Design review of a nanobody against a Streptosporangium recombinase family protein

Target, a recombinase family protein from Streptosporangium: MTSPSELLDTSPTRAIGYMCIAADTDPVEIAQLREGISAYAAGKGLHLLDVLIDTSGAGTSAFAELIEALREQDASVVIVPAITHLARFPGLQQALIGLLKDARALVMEIVPQVIPLQHDGGQL

Starting nanobody, numbered sequentially along the chain: QVQLQESGGGLVQPGGSLRLSCAASGTIVSLSAMGWYRQAPGKERELVASIFSFGDTNYAESVEGRFTISRDNVKNTLYLQMNSLKPEDTAMYYCRDRTLGSWGQGTQVTVSS

Every structure and binding outcome here came from computation rather than experiment.

1. The predicted effect of the binder substitutions F52W, F54L and T99S, judged against the starting design, was a reduction in binding. In CDR2, F52 had rested on target D50, A69 and Q73, and F54 on target L48, L49 and D50. In CDR3, T99 had lain against target L52 and I53. The variant could not be placed reliably, so the cause was unclear, and the start remained the working design.

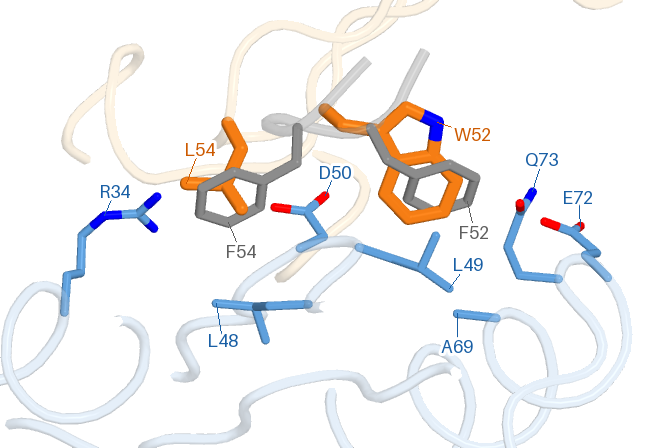
F52W and F54L near target L48, L49, D50, A69 and Q73, with old side chains gray, new ones orange and target residues blue. The close-ups each come from a single predicted structure, whose polar contacts are dashed; a bond that most other predictions lack is treated as absent in the text.

2. The binder was altered by F54N, D56N and L100I, and its predicted grip loosened. D56 had formed a salt bridge with target R14 and a hydrogen bond with target H47, while L100 had touched target I53. Losing a ring and a charge from CDR2 may have hurt, but no dependable model emerged to show it.

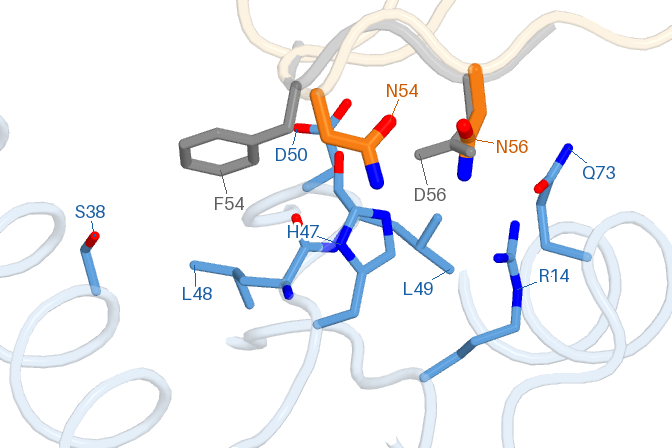
F54N and D56N, overlaid on the earlier pose, near target R14, H47 and L49.

3. The A33L, S53R and K96-bearing (R96K) variant gained a great deal of predicted affinity and became the working design. In CDR1, L33 kept the backbone hydrogen bond to target D50 and reached target L52, a plausible hydrophobic gain. R53 gave up serine's side-chain bond to target D50 but added a backbone-to-backbone bond with target L49, though it sat near the like-charged target R34. K96 preserved the salt bridge to target E65. Binder S32 and N58 also gained hydrogen bonds, to target D50 and Q73 respectively. No single substitution could be credited.

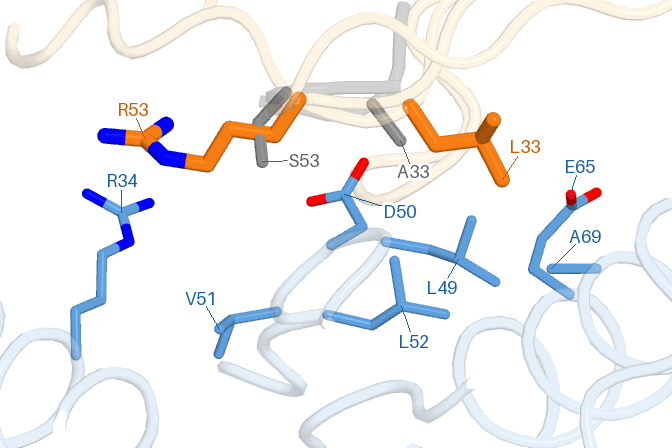
S53R and A33L near target R34, L49, D50 and L52.

4. S32K and L33A together were predicted to weaken binding sharply. S32 had hydrogen-bonded to target D50, and L33 had leaned on target L52. Alanine probably fell short of that leucine, as it had at the start, but the variant's placement was too uncertain to confirm this or to judge the lysine.

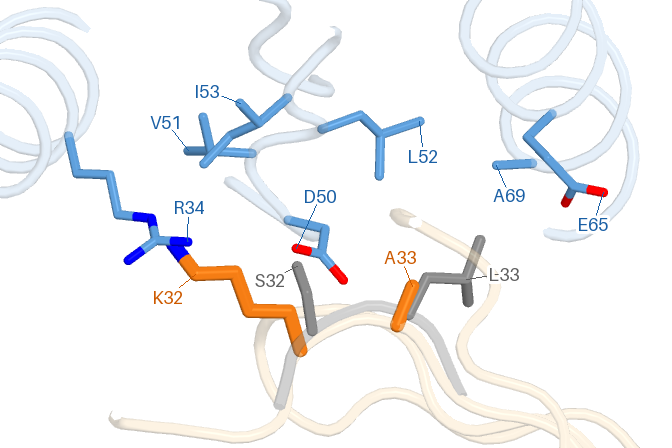
L33A and S32K, overlaid on the earlier pose, near target D50 and L52.

5. For I28L, the computed verdict was inconsequential, and the substitution was not kept. I28 had touched target P27, whereas leucine found no lasting partner. Binder T99 picked up target I53, while the S32 and N58 hydrogen bonds disappeared. The contact with target P27 therefore seemed dispensable.

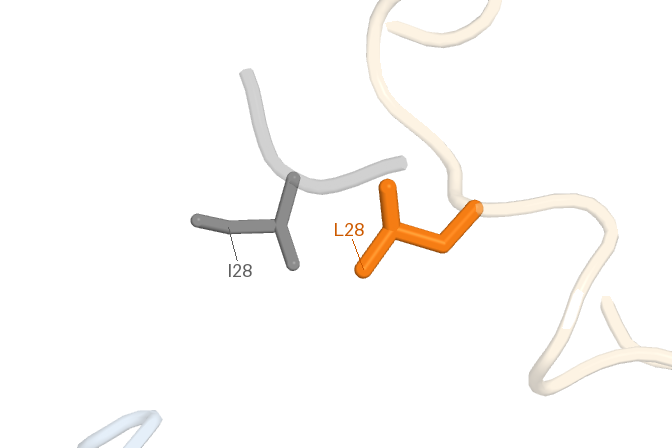
I28L, with the old binder overlaid on the new pose and no target residue near enough to draw.

6. The S30E, S32I and L33I variant was modelled as engaging the target far less strongly than the working design did. S30 and S32 had hydrogen-bonded to target R34 and D50 respectively, and L33 had met target L52. Glutamate might have been expected to suit the arginine, but without a trustworthy pose the contacts could not explain the loss.

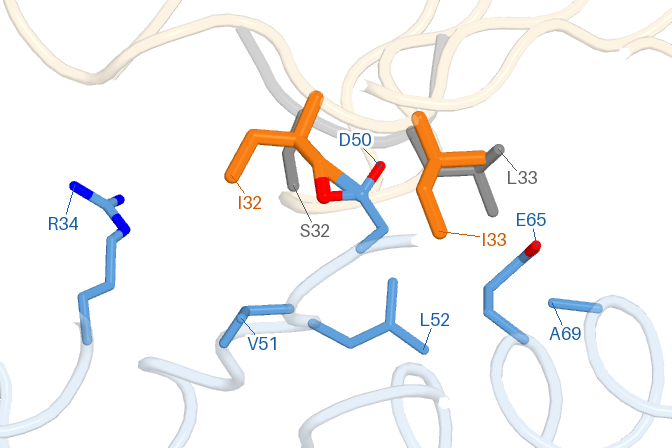
L33I and S32I near target R34, D50 and L52.

7. The effect of R53G on predicted binding was an improvement, and it was carried forward. Glycine kept both backbone hydrogen bonds, to target L49 and D50, and removed a positive charge from beside target R34. Relief of that repulsion was the likely benefit. Binder T99 also gained contact with target I53, although the salt bridge from D56 to target R14 and the S32 and N58 hydrogen bonds dropped out of this model.

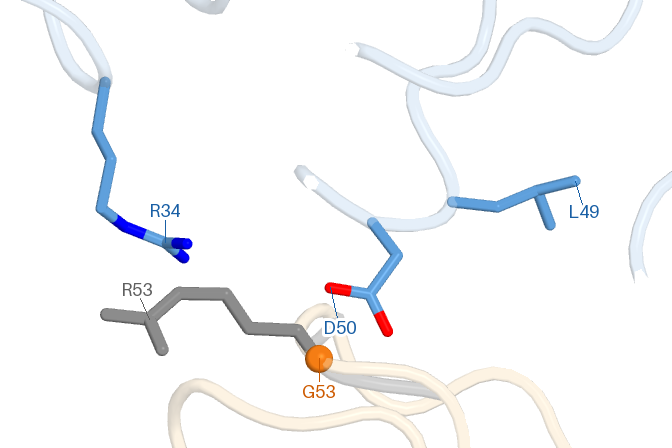
R53G near target R34, L49 and D50.

8. With S32I and T99I, the binder's modelled grip loosened. S32 had only grazed target D50, whereas I32 lay against target D50, L52 and I53. Binder residue 99 shifted from target I53 to L52 and D54, and D56 stopped packing against target H47. Placing nonpolar groups against two aspartates may have cost more than the extra packing returned.

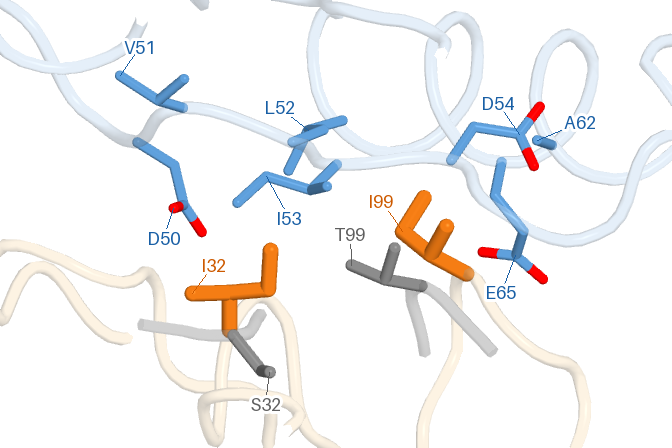
T99I and S32I near target D50, L52, I53 and D54.

9. The F54L, D56N and T99S variant lost much of its predicted affinity. L54 kept its contact with target L48 and its backbone bond to L49, but no longer covered target L49 and D50 as the ring had. N56 hydrogen-bonded to target Q73 instead of H47, and S99 touched target L52 instead of I53. A poorer hold on the target's H47–D50 loop was the probable cause, despite new contacts elsewhere.

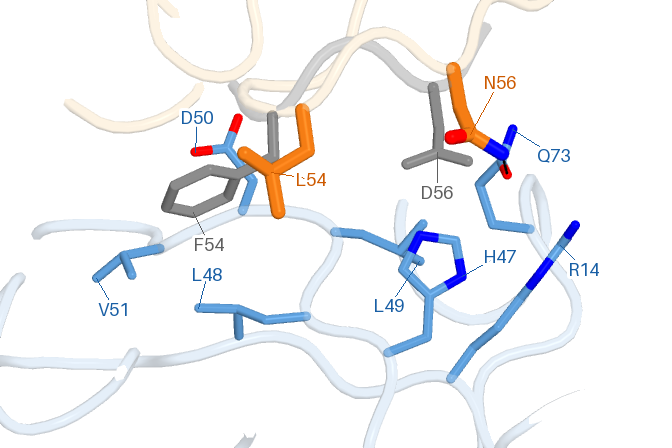
F54L and D56N near target H47, L48, L49, D50 and Q73.

10. S30Y and T99S were predicted to strengthen binding, and both entered the working design. S30 by then had no stable partner, whereas the tyrosine reached target I30 and I53, hydrophobic side chains well suited to a ring. Binder V29 joined it on target I30. S99 traded packing against target I53 for a hydrogen bond to that residue's backbone and contact with target L52. Either substitution, or both, could have supplied the gain.

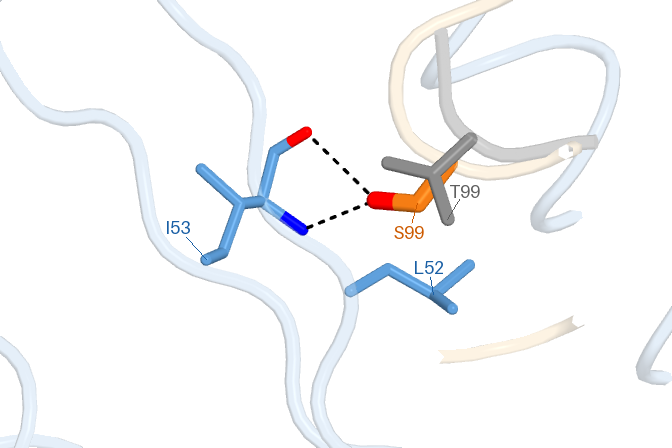
T99S near target L52 and I53.

11. For Y30F, the computed verdict was strongly detrimental. Tyrosine had rested on target I30 and I53, but phenylalanine held no consistent contact, and binder V29 also let go of target I30. Only a hydroxyl had been removed, and it had shown no hydrogen bond to the target, so the contacts did not explain why it mattered so much.

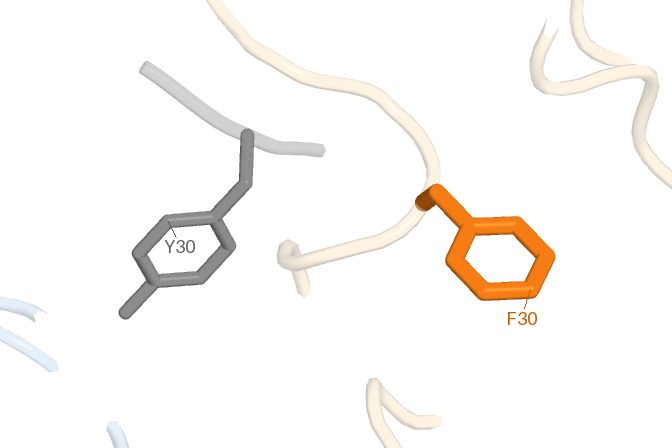
Y30F, with the old binder overlaid on the new pose and no target residue near enough to draw.

12. The S50H and G53W variant was predicted to engage the target much less strongly than the working design did. The hydrogen bond from binder residue 50 moved from target E72 to Q73. W53 pressed against target R34, and both it and F54 lost their backbone bonds to target L49, while F52 left target A69. The added bulk may have pushed CDR2 out of alignment, which new CDR1 contacts did not offset.

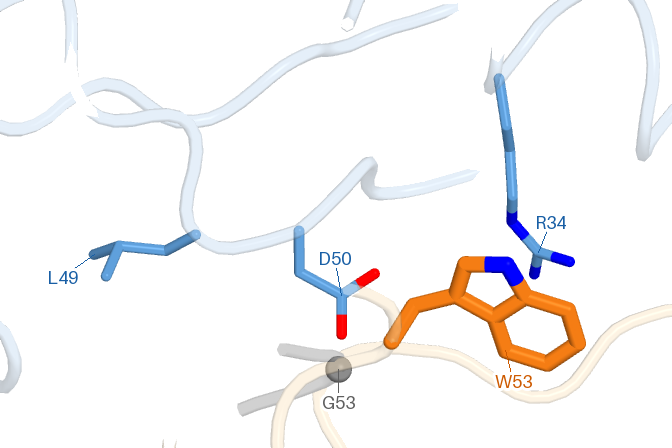
G53W near target R34, L49 and D50.

13. The effect of S50N, D56Y and S99I on computed binding was a large reduction. In the working design, S50 had bonded to target E72, D56 to target H47 and once again R14, and S99 to the backbone of target I53. Larger side chains may have disrupted these polar contacts, though the variant gave no reliable structure.

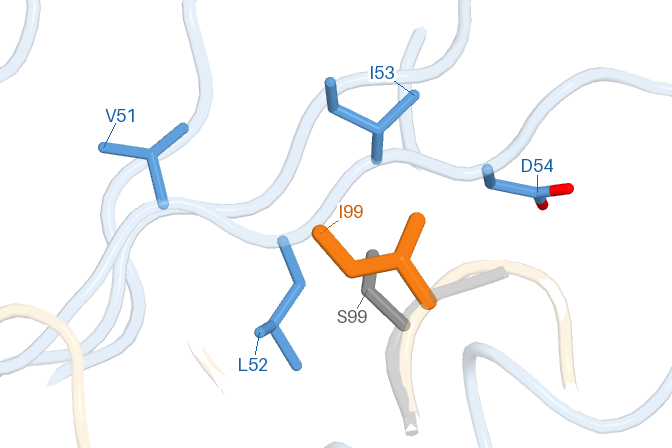
S99I, overlaid on the earlier pose, near target L52, I53 and D54.

14. The binder was altered by F52D, F54L and R98M, and its predicted grip loosened greatly. The phenylalanines had both covered target L49 and D50, and R98 had formed salt bridges with target E65 and E72. The new contacts could not be established, but adding a negative charge and removing a positive one probably suited this acidic surface poorly.

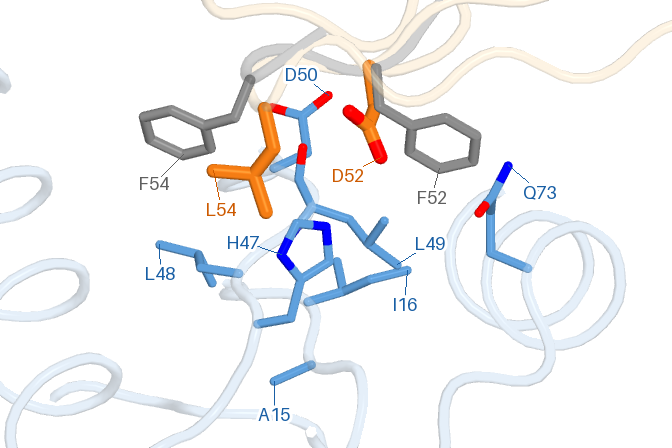
F54L and F52D, overlaid on the earlier pose, near target L48, L49, D50 and Q73.

15. The F54N variant lost predicted affinity. Asparagine kept the backbone bond and packing with target L49 and added a hydrogen bond to target H47, but gave up target L48 and D50. Binder V29 also parted from target I30. This single substitution suggested that the ring's broad coverage of the loop was worth more than an extra polar contact.

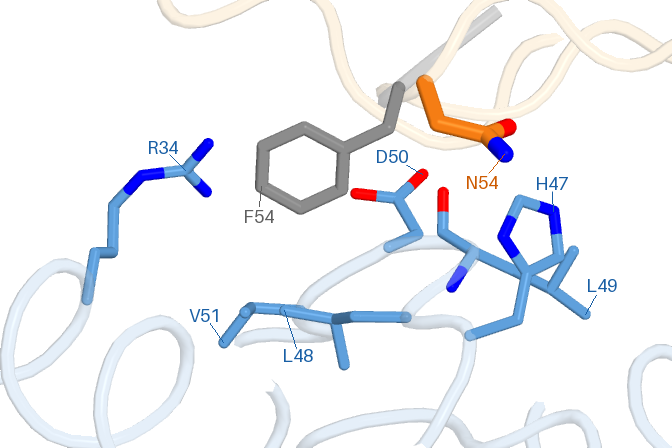
F54N near target H47, L48, L49 and D50.

16. Y30S, G53S and D56N were computed to weaken binding. S30 lost the contacts with target I30 and I53 and merely brushed target R34. S53 kept glycine's backbone bonds and added a hydrogen bond and packing with target D50, which binder F52 no longer touched. N56 exchanged target R14 and H47 for Q73. The new hydrogen bonds apparently did not repay the lost ring and salt bridge.

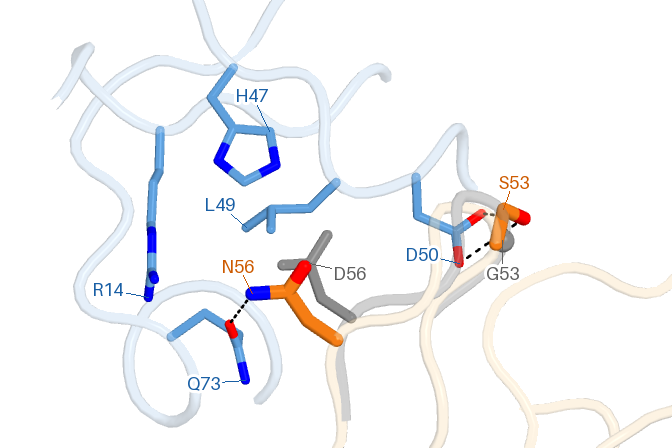
D56N and G53S near target R14, H47, L49, D50 and Q73.

17. For R98L and L100F, the predicted verdict was severely detrimental. R98 had paired with target E65 and E72, while L100 had only skimmed target I53 and T55. Leucine cannot form salt bridges, making R98L the likelier cause, but it was not tested alone and the variant had no credible pose.

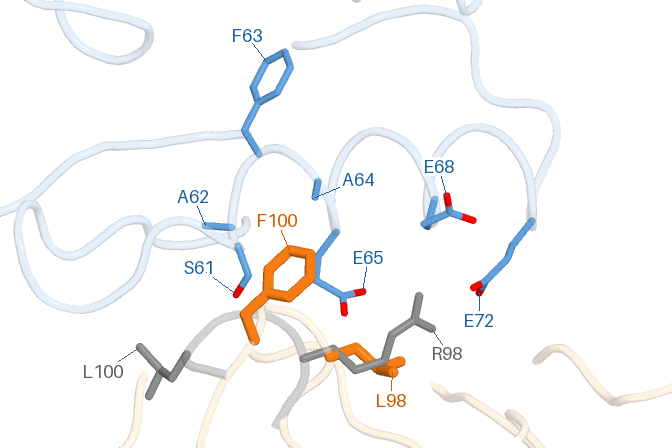
R98L and L100F, overlaid on the earlier pose, near target A62, E65, E68 and E72.

The best design overall was variant 10, which carried S30Y, A33L, S53G, R96K and T99S relative to the start. It was predicted to bind far better than the starting nanobody, and its interface was modelled with confidence.

Final sequence: QVQLQESGGGLVQPGGSLRLSCAASGTIVYLSLMGWYRQAPGKERELVASIFGFGDTNYAESVEGRFTISRDNVKNTLYLQMNSLKPEDTAMYYCKDRSLGSWGQGTQVTVSS

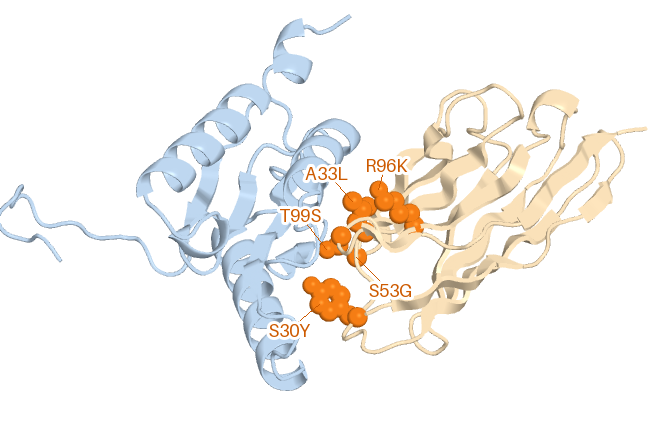
The final complex, with the target pale blue, the binder pale orange and side chains that differ from the start as orange spheres.

The predictions favored a binder whose CDR2 lay closely along the target's H47–D50 loop. That meant phenylalanines at binder positions 52 and 54 for broad packing, glycine at 53 for backbone bonding, and aspartate at 56 facing target R14 and H47. On the target's hydrophobic I30, L52 and I53, they favored tyrosine specifically at binder position 30, along with leucine at 33 and a small hydrogen-bonding serine at 99. The target's acidic helix was met by binder K96 and R98 at E65, and by R98 and S50 at E72.

Single substitutions supported the preferences at binder positions 30, 53 and 54, while the rest were inferred from combinations. The predictions argued against a positive charge or bulk beside target R34, dropping the hydroxyl of Y30 and replacing the ring of F54. Less directly, they also disfavored neutralizing binder D56 or R98 and enlarging binder S32, S50 or S99.